# Fitting a nanobody to the molybdopterin synthase sulfur carrier subunit

A strand lying beside a helix poses a mixed chemical problem. The strand's edge offers backbone groups for hydrogen bonding, while the helix presents acidic, polar and hydrophobic side chains. A binder has to fit both at once, and compensate any polar group it buries for the water it displaces. Here a 123-residue nanobody faces such a site on the molybdopterin synthase sulfur carrier subunit. All structures and outcomes below are computed predictions, with no experimental check.

Target sequence: MQQSIQIKIESFGAIEKLLPQNLSIVCPANILVKDVLDQIVTLHPECTQAMEKCACAIEDNVITRQSALNQPCTLVLLSPVAGG

Starting nanobody: QVQLVESGGALVQPGGSLRLSCAASGFISNILGMNWYRQAPGKEREWVAGISTGSGSTRYEDSVKGRFTISRDDARNTVYLQMNSLKPEDTAVYYCAALVLDPDDPNTYYAYWGQGTQVTVSS

Folding the sequences together gives this model.
Amino acid sequence: MQQSIQIKIESFGAIEKLLPQNLSIVCPANILVKDVLDQIVTLHPECTQAMEKCACAIEDNVITRQSALNQPCTLVLLSPVAGG
Amino acid sequence: QVQLVESGGALVQPGGSLRLSCAASGFISNILGMNWYRQAPGKEREWVAGISTGSGSTRYEDSVKGRFTISRDDARNTVYLQMNSLKPEDTAVYYCAALVLDPDDPNTYYAYWGQGTQVTVSS
């Protein structure tokens, strides 16, 4: 028995072109950010390299991939673009 | 609802082999990706391998490349992890996870997790 949370994905930079704009994952609470990213890469393997370079943020705060998610949120993926 | 049941975990000697199974049941027609994770005592859970249903693409964590192989049996709705050349550092509970597309929203995926199967590599 586990509570589920909806995580909406917003992406910016190089990875933006590789993912759908409205991507959502519903997963058990207390999932780690890194586990969410691994699931996205399984769906869209072409984003593997760009995903490795992303910073992750929630509500404009950068978070680590080891951060646990325990409530519905929007996870922002910030990847470098050319020139960066 | 999708249920995932892992099996095949055992005690083996270093250098040995095991095959883990992850059987999926329930509403399985929209499973689009499957992953194996593992969690060793005192460590964070780590991704091990993944397979996409559409392309059949496989990916592996660097420490298992060349030793582990993920595969699917579509007729049985089962994903396997063949583990060869096992090392003591492979000791962990192994979990499978599935990504299921919401039939009513093509951009929403549900992640389901199994309960895990214990693999112990020790002499």
């Amino acid at each position: 028995m586990q509570q589920s949370i909806q995580i909406k994905i917003e992406s910016f930079g190089a990875i933006e072109k590789l993912l759908p704009q409205n991507l959502s994952i519903v997963c058990p609470a207390n999932i780690l950010v890194k586990d969410v990213l691994d699931q996205i890469v399984t769906l869209h393997p072409e984003c593997t390299q760009a995903m490795e370079k992303c910073a992750c943020a929630i509500e404009d705060n950068v978070i680590t991939r080891q951060s646990a998610l325990n409530q519905p949120c929007t996870l922002v993926l910030l990847s470098p673009v050319a020139g960066g | 609802q999708v249920q995932l049941v892992e099996s095949g975990g055992a005690l083996v000697q270093p250098g040995g082999s095991l095959r883990l199974s992850c059987a999926a049941s329930g509403f399985i027609s929209n499973i689009l990706g499957m992953n194996w994770y593992r969690q060793a005592p005192g460590k964070e859970r780590e991704w091990v391998a993944g397979i996409s249903t559409g392309s059949g693409s496989t990916r592996y964590e660097d420490s298992v490349k060349g030793r582990f192989t993920i595969s699917r049996d579509d007729a049985r709705n089962t994903v396997y992890l063949q583990m060869n050349s096992l090392k003591p550092e492979d000791t962990a509970v192994y979990y499978c996870a599935a990504l299921v597309l919401d039939p009513d929203d093509p951009n929403t995926y549900y992640a389901y997790w199994g309960q895990g199967t214990q693999v112990t590599v020790s002499s």

Residues are numbered sequentially along each chain, without an antibody numbering scheme. Target residues are labelled as such, and all others belong to the nanobody. In the starting model, the CDR3 loop runs along the target strand, while CDR1, CDR2 and part of the framework face the helix. Each mutant is made from, and compared with, the parent sequence, meaning the best design up to that point.

Mutant 1. Asn35 in CDR1 rests against target Thr42 and hydrogen-bonds to it. Is Asn35→Lys an improvement over the parent sequence? Result: No, it is predicted to be a large step backward. The mutant has no reliable placement on the target. A long, charged lysine probably cannot reproduce the close polar contact of a short amide.

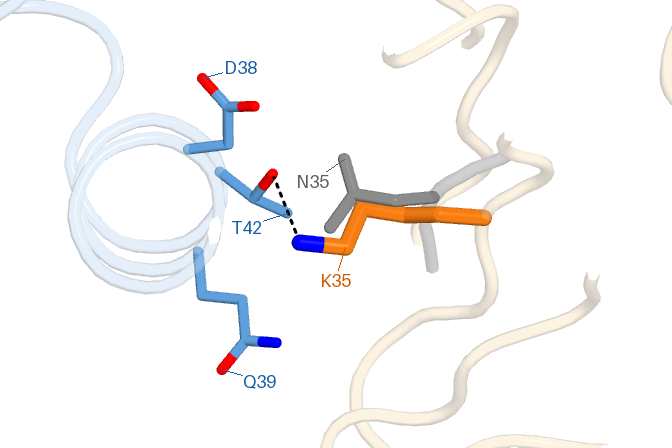
Asn35→Lys, with the old side chain in gray, the new one in orange, and target Asp38, Gln39 and Thr42 in blue. The close-ups each come from a single predicted structure, whose polar contacts are dashed; the discussion ignores those that don't recur across predictions.

Mutant 2. Arg59 in CDR2 lies against target Val41 and hydrogen-bonds to target Thr42. How would affinity compare if the only difference were Arg59→Ile? Result: Much lower predicted affinity. No dependable complex emerges. Isoleucine offers hydrophobic surface, but it lacks arginine's reach and hydrogen-bond donors, which may be what this position needs.

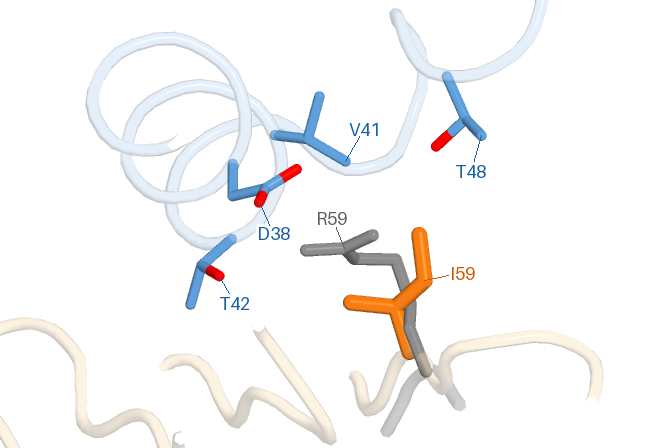
Arg59→Ile beside target Asp38, Val41 and Thr42.

Mutant 3. Gly33 in CDR1 only grazes target Thr42. What does Gly33→Ser do to binding? Result: Predicted binding is greatly improved, and the edit joins the parent sequence. Ser33 itself just brushes target Gln39, Thr42 and Leu43, but new packing appears elsewhere: Leu32 on target Leu43, Tyr37 on target Gln39, and Arg59 on target Thr42. Replacing flexible glycine may steady the loop and help the whole face settle against the helix.

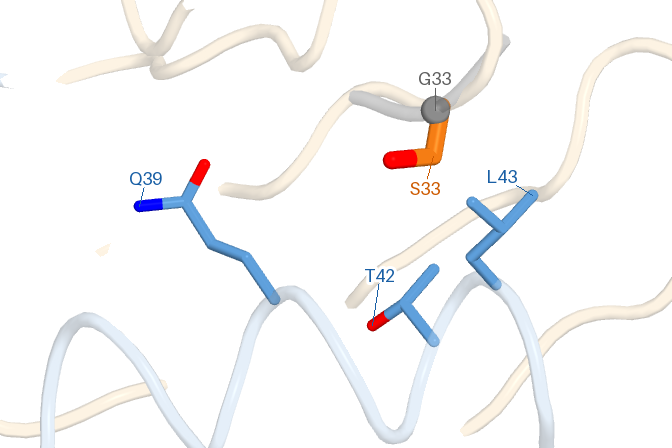
Gly33→Ser beside target Gln39, Thr42 and Leu43.

Mutant 4. Ser52 in CDR2 skims target Thr42. Arg59 now lies against target Val41 and Thr42, hydrogen-bonding to the latter and to the backbone of target Asp38. Does Ser52→Leu/Arg59→Ser help, hurt or make no difference? Result: It hurts badly in the prediction. Leu52 adds no real contact, and Ser59 has no steady partner. Asn35 loses target Thr42, and Tyr37 loses its hydrogen bond to the backbone of target Asp35. The hold on the helix seems to loosen, though this mutant cannot separate the two edits.

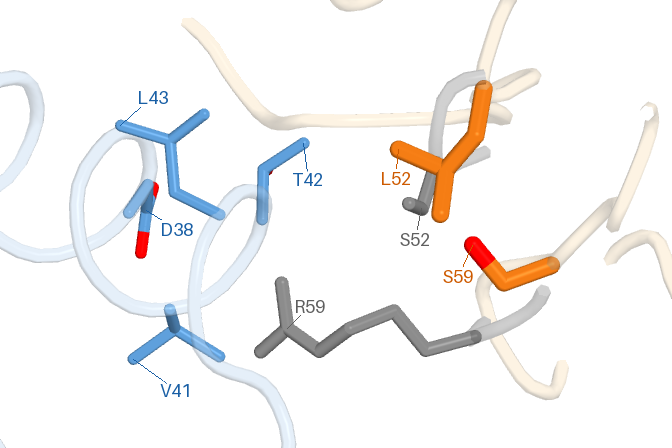
Ser52→Leu/Arg59→Ser with target Asp38, Val41, Thr42 and Leu43.

Mutant 5. Arg59 spans target Asp38, Val41 and Thr42. Is Arg59→Ser alone an improvement? Result: No, it is a large predicted step backward. The nanobody finds no convincing position, even with Ser52 intact. Serine can form hydrogen bonds, but is probably too short to reach arginine's partners.

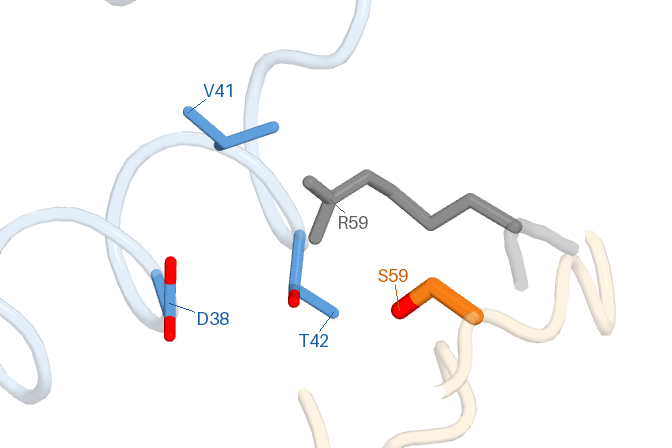
Arg59→Ser with target Asp38, Val41 and Thr42.

Mutant 6. Asn35 and Arg59 both hydrogen-bond to target Thr42, from different loops. How would affinity compare with Asn35→Arg/Arg59→Ser? Result: Far lower predicted affinity. The binding geometry is unresolved. An arginine at position 35 apparently cannot make up for the one removed from position 59.

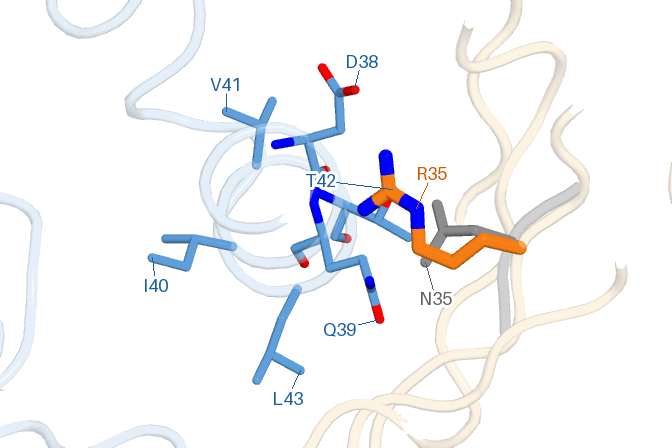
Asn35→Arg from this pair, laid onto the parent's pose near target Asp38, Gln39 and Thr42.

Mutant 7. Tyr109 in CDR3 nestles against target Leu23 and Leu43, and its backbone pairs with target Ser24 and Val26. Arg59 meets the helix around target Thr42. What does Arg59→Thr/Tyr109→Thr do to binding? Result: Predicted binding is severely impaired. There is no trustworthy complex to inspect. Shortening both side chains could weaken the helix and strand contacts together, but each edit's share is unknown.

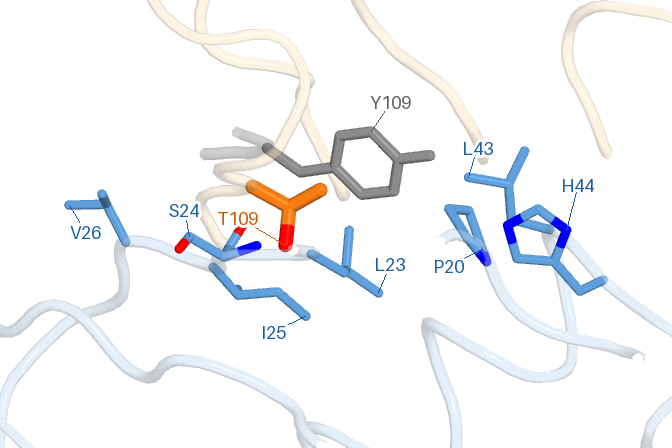
Tyr109→Thr, laid onto the parent's pose near target Leu23, Ser24, Val26 and Leu43.

Mutant 8. Asn35 hydrogen-bonds to target Thr42, while Tyr110 in CDR3 covers target Val26. Is Asn35→Asp/Tyr110→Lys helpful, harmful or neutral? Result: Very harmful to predicted binding. The mutant does not dock convincingly. Aspartate keeps asparagine's size but trades its donor group for a charge, and lysine replaces an aromatic surface with a flexible chain. Either could be responsible.

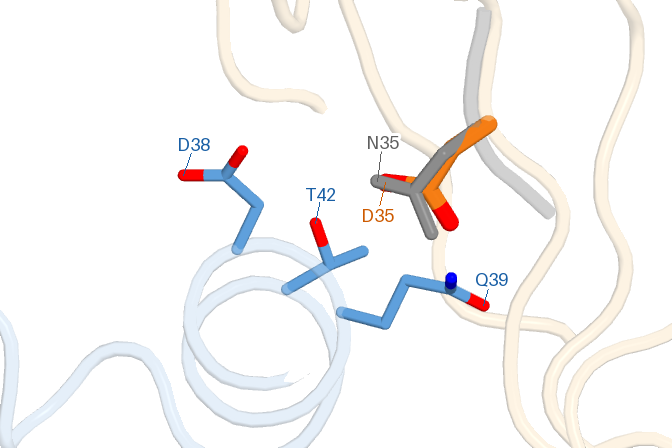
Asn35→Asp, laid onto the parent's pose near target Asp38, Gln39 and Thr42.

Mutant 9. The amide of Asn35 sits directly against target Thr42. Is Asn35→Arg an improvement when Arg59 stays in place? Result: No, predicted binding falls sharply. No reliable arrangement appears. As with lysine, a long, positively charged side chain seems a poor fit this close to the helix.

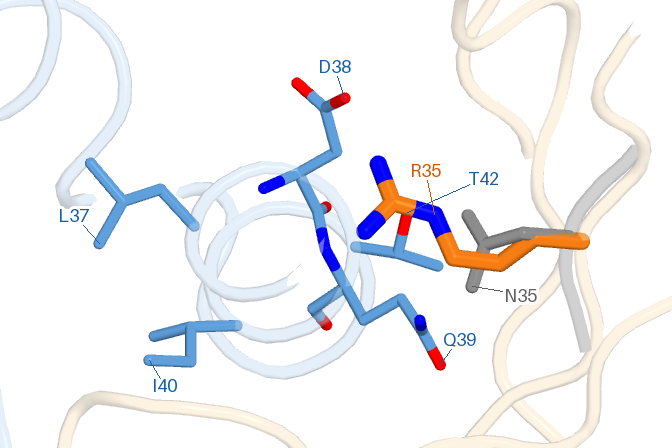
Asn35→Arg alone, laid onto the parent's pose near target Asp38, Gln39 and Thr42.

Mutant 10. Tyr109 bridges target Leu23 and Leu43 while pairing with the target strand. How would affinity compare with just Tyr109→Arg? Result: Much lower computed affinity. The nanobody's placement becomes uncertain. Arginine has the same backbone groups available for pairing, so the likely problem is exchanging an aromatic ring for a charge among hydrophobic neighbors.

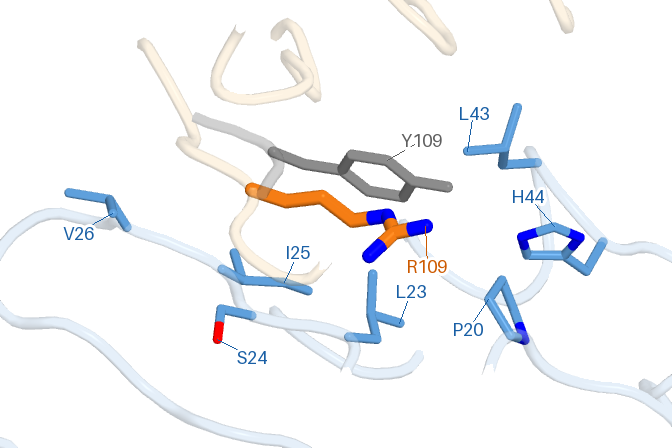
Tyr109→Arg, laid onto the parent's pose near target Leu23, Ile25 and Leu43.

Mutant 11. Ser57 in CDR2 lightly brushes target Thr42 and Pro45, while Tyr109 leans on target Leu23 and Leu43. How does Ser57→Thr/Tyr109→Ala affect binding? Result: Predicted binding is heavily impaired. No clear binding mode remains. Losing the ring would fit the other results at position 109, although a contribution from Thr57 cannot be excluded.

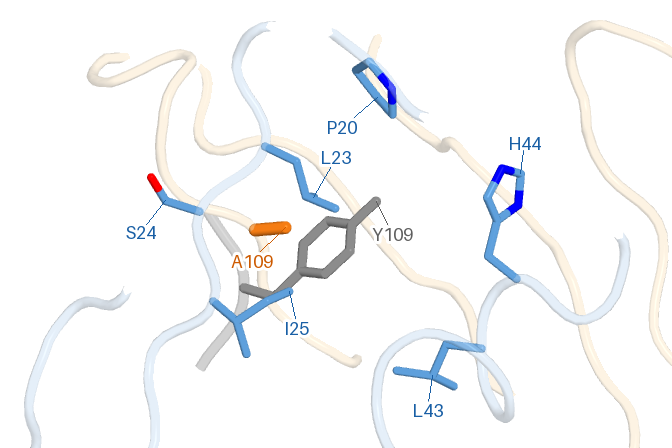
Tyr109→Ala with target Leu23, Ile25 and Leu43.

Mutant 12. Thr53 in CDR2 makes no lasting contact with the target. Ala111 in CDR3 pairs its backbone with target Val26 and touches target Cys27. Does Thr53→Val/Ala111→Asn help, hurt or make no difference? Result: It helps predicted binding, and both edits are carried forward. Asn111 keeps alanine's contacts and adds a hydrogen bond to target Gln39, while Val53 stays unengaged. Asn35 also gains packing on target Gln39, and Tyr109 on target Ile25. Linking strand and helix through Asn111 is a plausible explanation, but neither edit is tested alone.

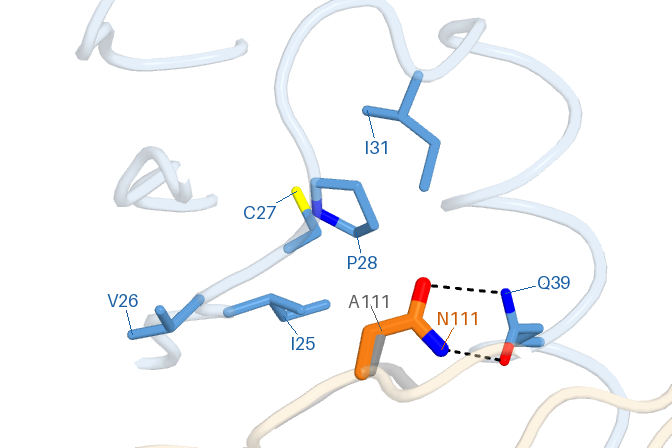
Ala111→Asn with target Val26, Cys27 and Gln39.

Mutant 13. Leu32 in CDR1 contacts target Leu43, and Arg59 engages target Asp38, Val41 and Thr42. Is Leu32→Phe/Arg59→Tyr an improvement? Result: No, it is a major predicted setback. The nanobody adopts a different orientation. Phe32 meets target Ser4, Cys27 and Pro28, while Tyr59 hydrogen-bonds to target Ser4 and rests on target Gln6 and Val26. These new contacts apparently do not compensate for leaving the original arrangement.

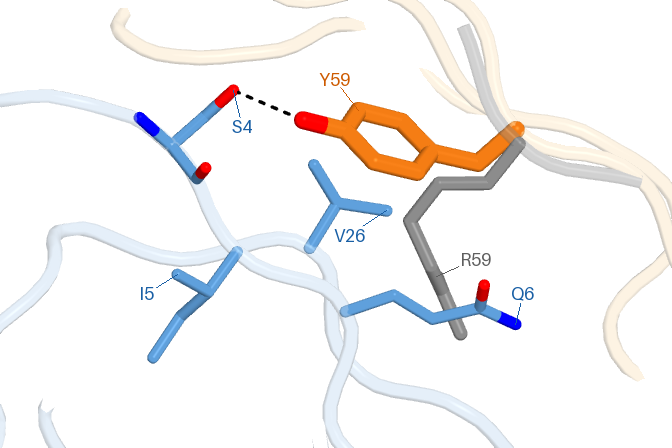
Arg59→Tyr near target Ser4, Gln6 and Val26, with the parent laid onto the mutant's pose.

Mutant 14. Ser33 makes only glancing contact with target Gln39 and Thr42. How would affinity compare with Ser33→Asn? Result: Lower predicted affinity. Asn33 hydrogen-bonds to the backbone and side chain of target Thr42. Tyr37 gains a hydrogen bond to target Gln39, Glu44 touches target Lys34, and Arg59 reaches target Pro45. However, Leu32 leaves target Leu43, and Asn35 loses both its packing on target Gln39 and its hydrogen bond to target Thr42. The larger side chain seems to displace contacts worth more than those it brings.

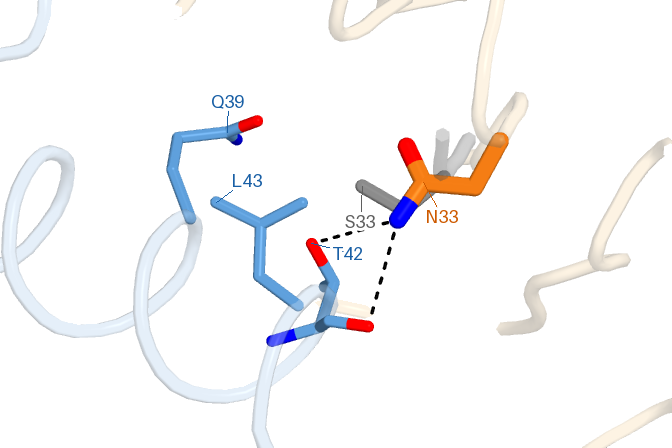
Ser33→Asn with target Gln39, Thr42 and Leu43.

Mutant 15. Arg59 hydrogen-bonds to target Asp38 and Thr42, and Leu99 in CDR3 sits against target Gln39. What does Arg59→Lys/Leu99→Ile do to binding? Result: Predicted binding is strongly impaired. Although both edits are conservative, the complex is no longer well defined. Lysine keeps the charge without arginine's broad array of donors, and isoleucine branches closer to the backbone than leucine. Either difference might spoil the fit.

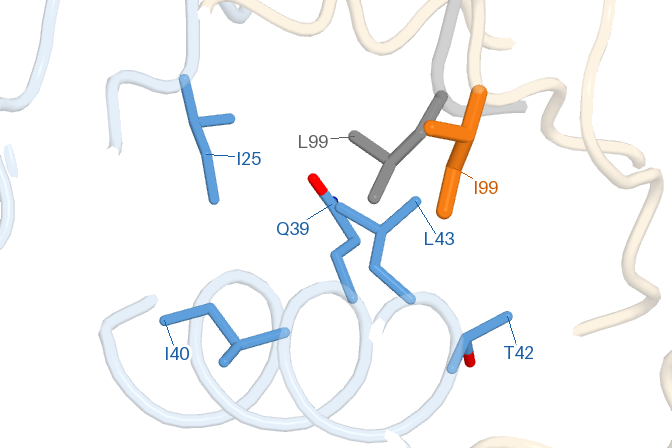
Leu99→Ile with target Gln39, Thr42 and Leu43.

Mutant 16. In the current parent sequence, Asn35 touches target Gln39 and shares target Thr42 with Arg59. Is Asn35→Arg/Arg59→Ser helpful, harmful or neutral in this background? Result: Very harmful to predicted binding. As in mutant 6, no credible placement emerges, suggesting that Val53 and Asn111 cannot offset the loss of these helix contacts.

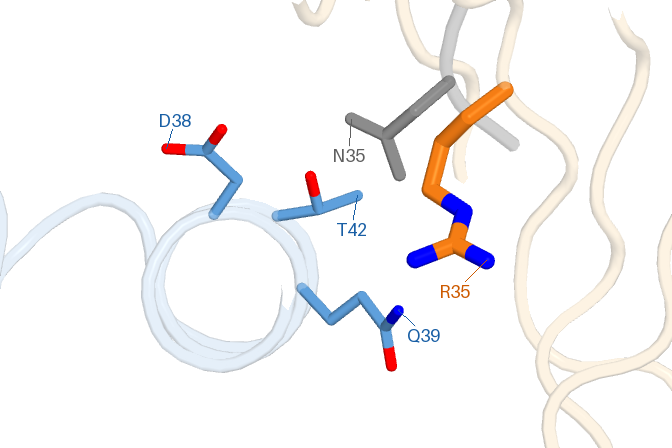
Asn35→Arg from this pair, with target Asp38, Gln39 and Thr42.

Mutant 17. Ile51 in CDR2 scarcely reaches target Thr42. Is Ile51→Thr an improvement? Result: No, it is predicted to be on par, and the parent sequence keeps isoleucine. Thr51 makes the same faint contact, so the interface probably depends little on either side chain.

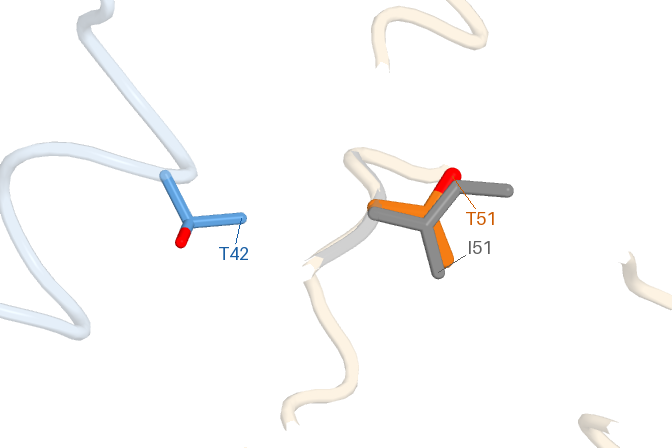
Ile51→Thr near target Thr42.

Mutant 18. In CDR3, Leu101 has no persistent partner on the target, and Thr108 grazes target Ser24 and Val26. How would affinity compare with Leu101→Glu/Thr108→Ile? Result: Higher predicted affinity, and both edits enter the parent sequence. Glu101 stays unengaged and Ile108 grazes the same residues, so the contacts do not explain the gain. An effect on the loop's shape is possible, from either edit or both.

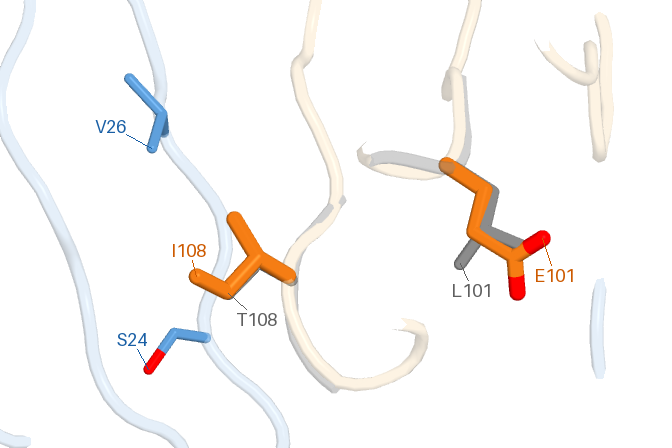
Leu101→Glu/Thr108→Ile with target Ser24 and Val26.

Mutant 19. Gly50 in CDR2 lies just within reach of target Thr42. How does Gly50→Tyr affect binding? Result: Predicted binding is greatly impaired. Tyr50 presses on target Thr42, Tyr37 gains a hydrogen bond to target Gln39, Asn111 packs against that same glutamine, and Leu99 meets target Leu43. Meanwhile, Leu32 loses target Leu43, and Asn35 loses its packing on target Gln39 and its hydrogen bond to target Thr42. These are the losses seen with Asn33, suggesting that extra bulk here crowds out Asn35.

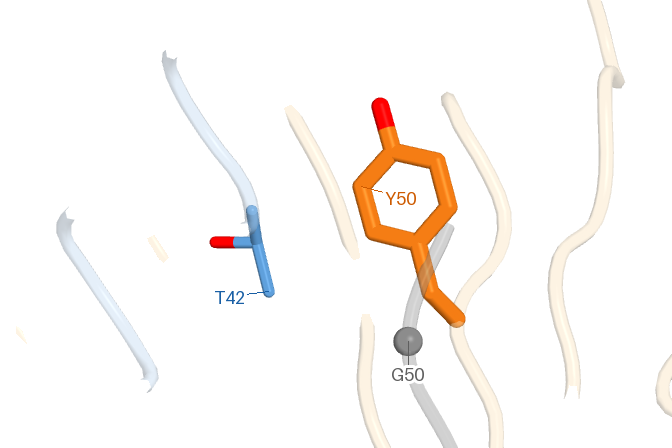
Gly50→Tyr near target Thr42.

The best design in the series is mutant 18, which differs from the start by Gly33→Ser/Thr53→Val/Leu101→Glu/Thr108→Ile/Ala111→Asn. Its predicted binding is far better than that of the starting nanobody, and its interface is modelled with confidence.

Final nanobody: QVQLVESGGALVQPGGSLRLSCAASGFISNILSMNWYRQAPGKEREWVAGISVGSGSTRYEDSVKGRFTISRDDARNTVYLQMNSLKPEDTAVYYCAALVEDPDDPNIYYNYWGQGTQVTVSS

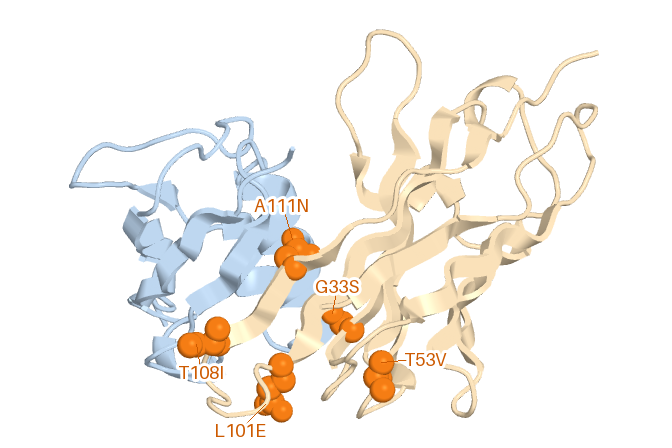
The final complex, with the target in pale blue, the nanobody in pale orange, and side chains that differ from the start as orange spheres.

So what does this target want from a binder? Along the helix, the predictions favor a precise polar arrangement around target Thr42: a short, neutral amide at position 35 and the long reach of arginine at position 59. Every mutant that replaces either fares far worse. Their neighbors do best when small, with serine preferred to glycine or asparagine at 33, and glycine preferred to tyrosine at 50. Leu32 and Leu99 add packing against target Leu43 and Gln39, respectively.

Along the strand, the favored design pairs the backbones of Asn107, Tyr109 and Asn111 with target Ser24 and Val26. Position 109 appears to need a large aromatic side chain against target Leu23, Ile25 and Leu43, and Tyr110 covers target Val26. Val53 with Asn111, and Glu101 with Ile108, are supported only as pairs. Framework residues Tyr37, Arg45, Trp47 and Trp113 complete the modelled interface, including a salt bridge from Arg45 to target Asp35, though no mutant tests them.

The predictions argue against long, positive side chains at 35 or 109, shorter replacements at 59, and added bulk at 33 or 50. Around target Thr42, they favor preserving the existing hydrogen bonds over adding contacts that displace them.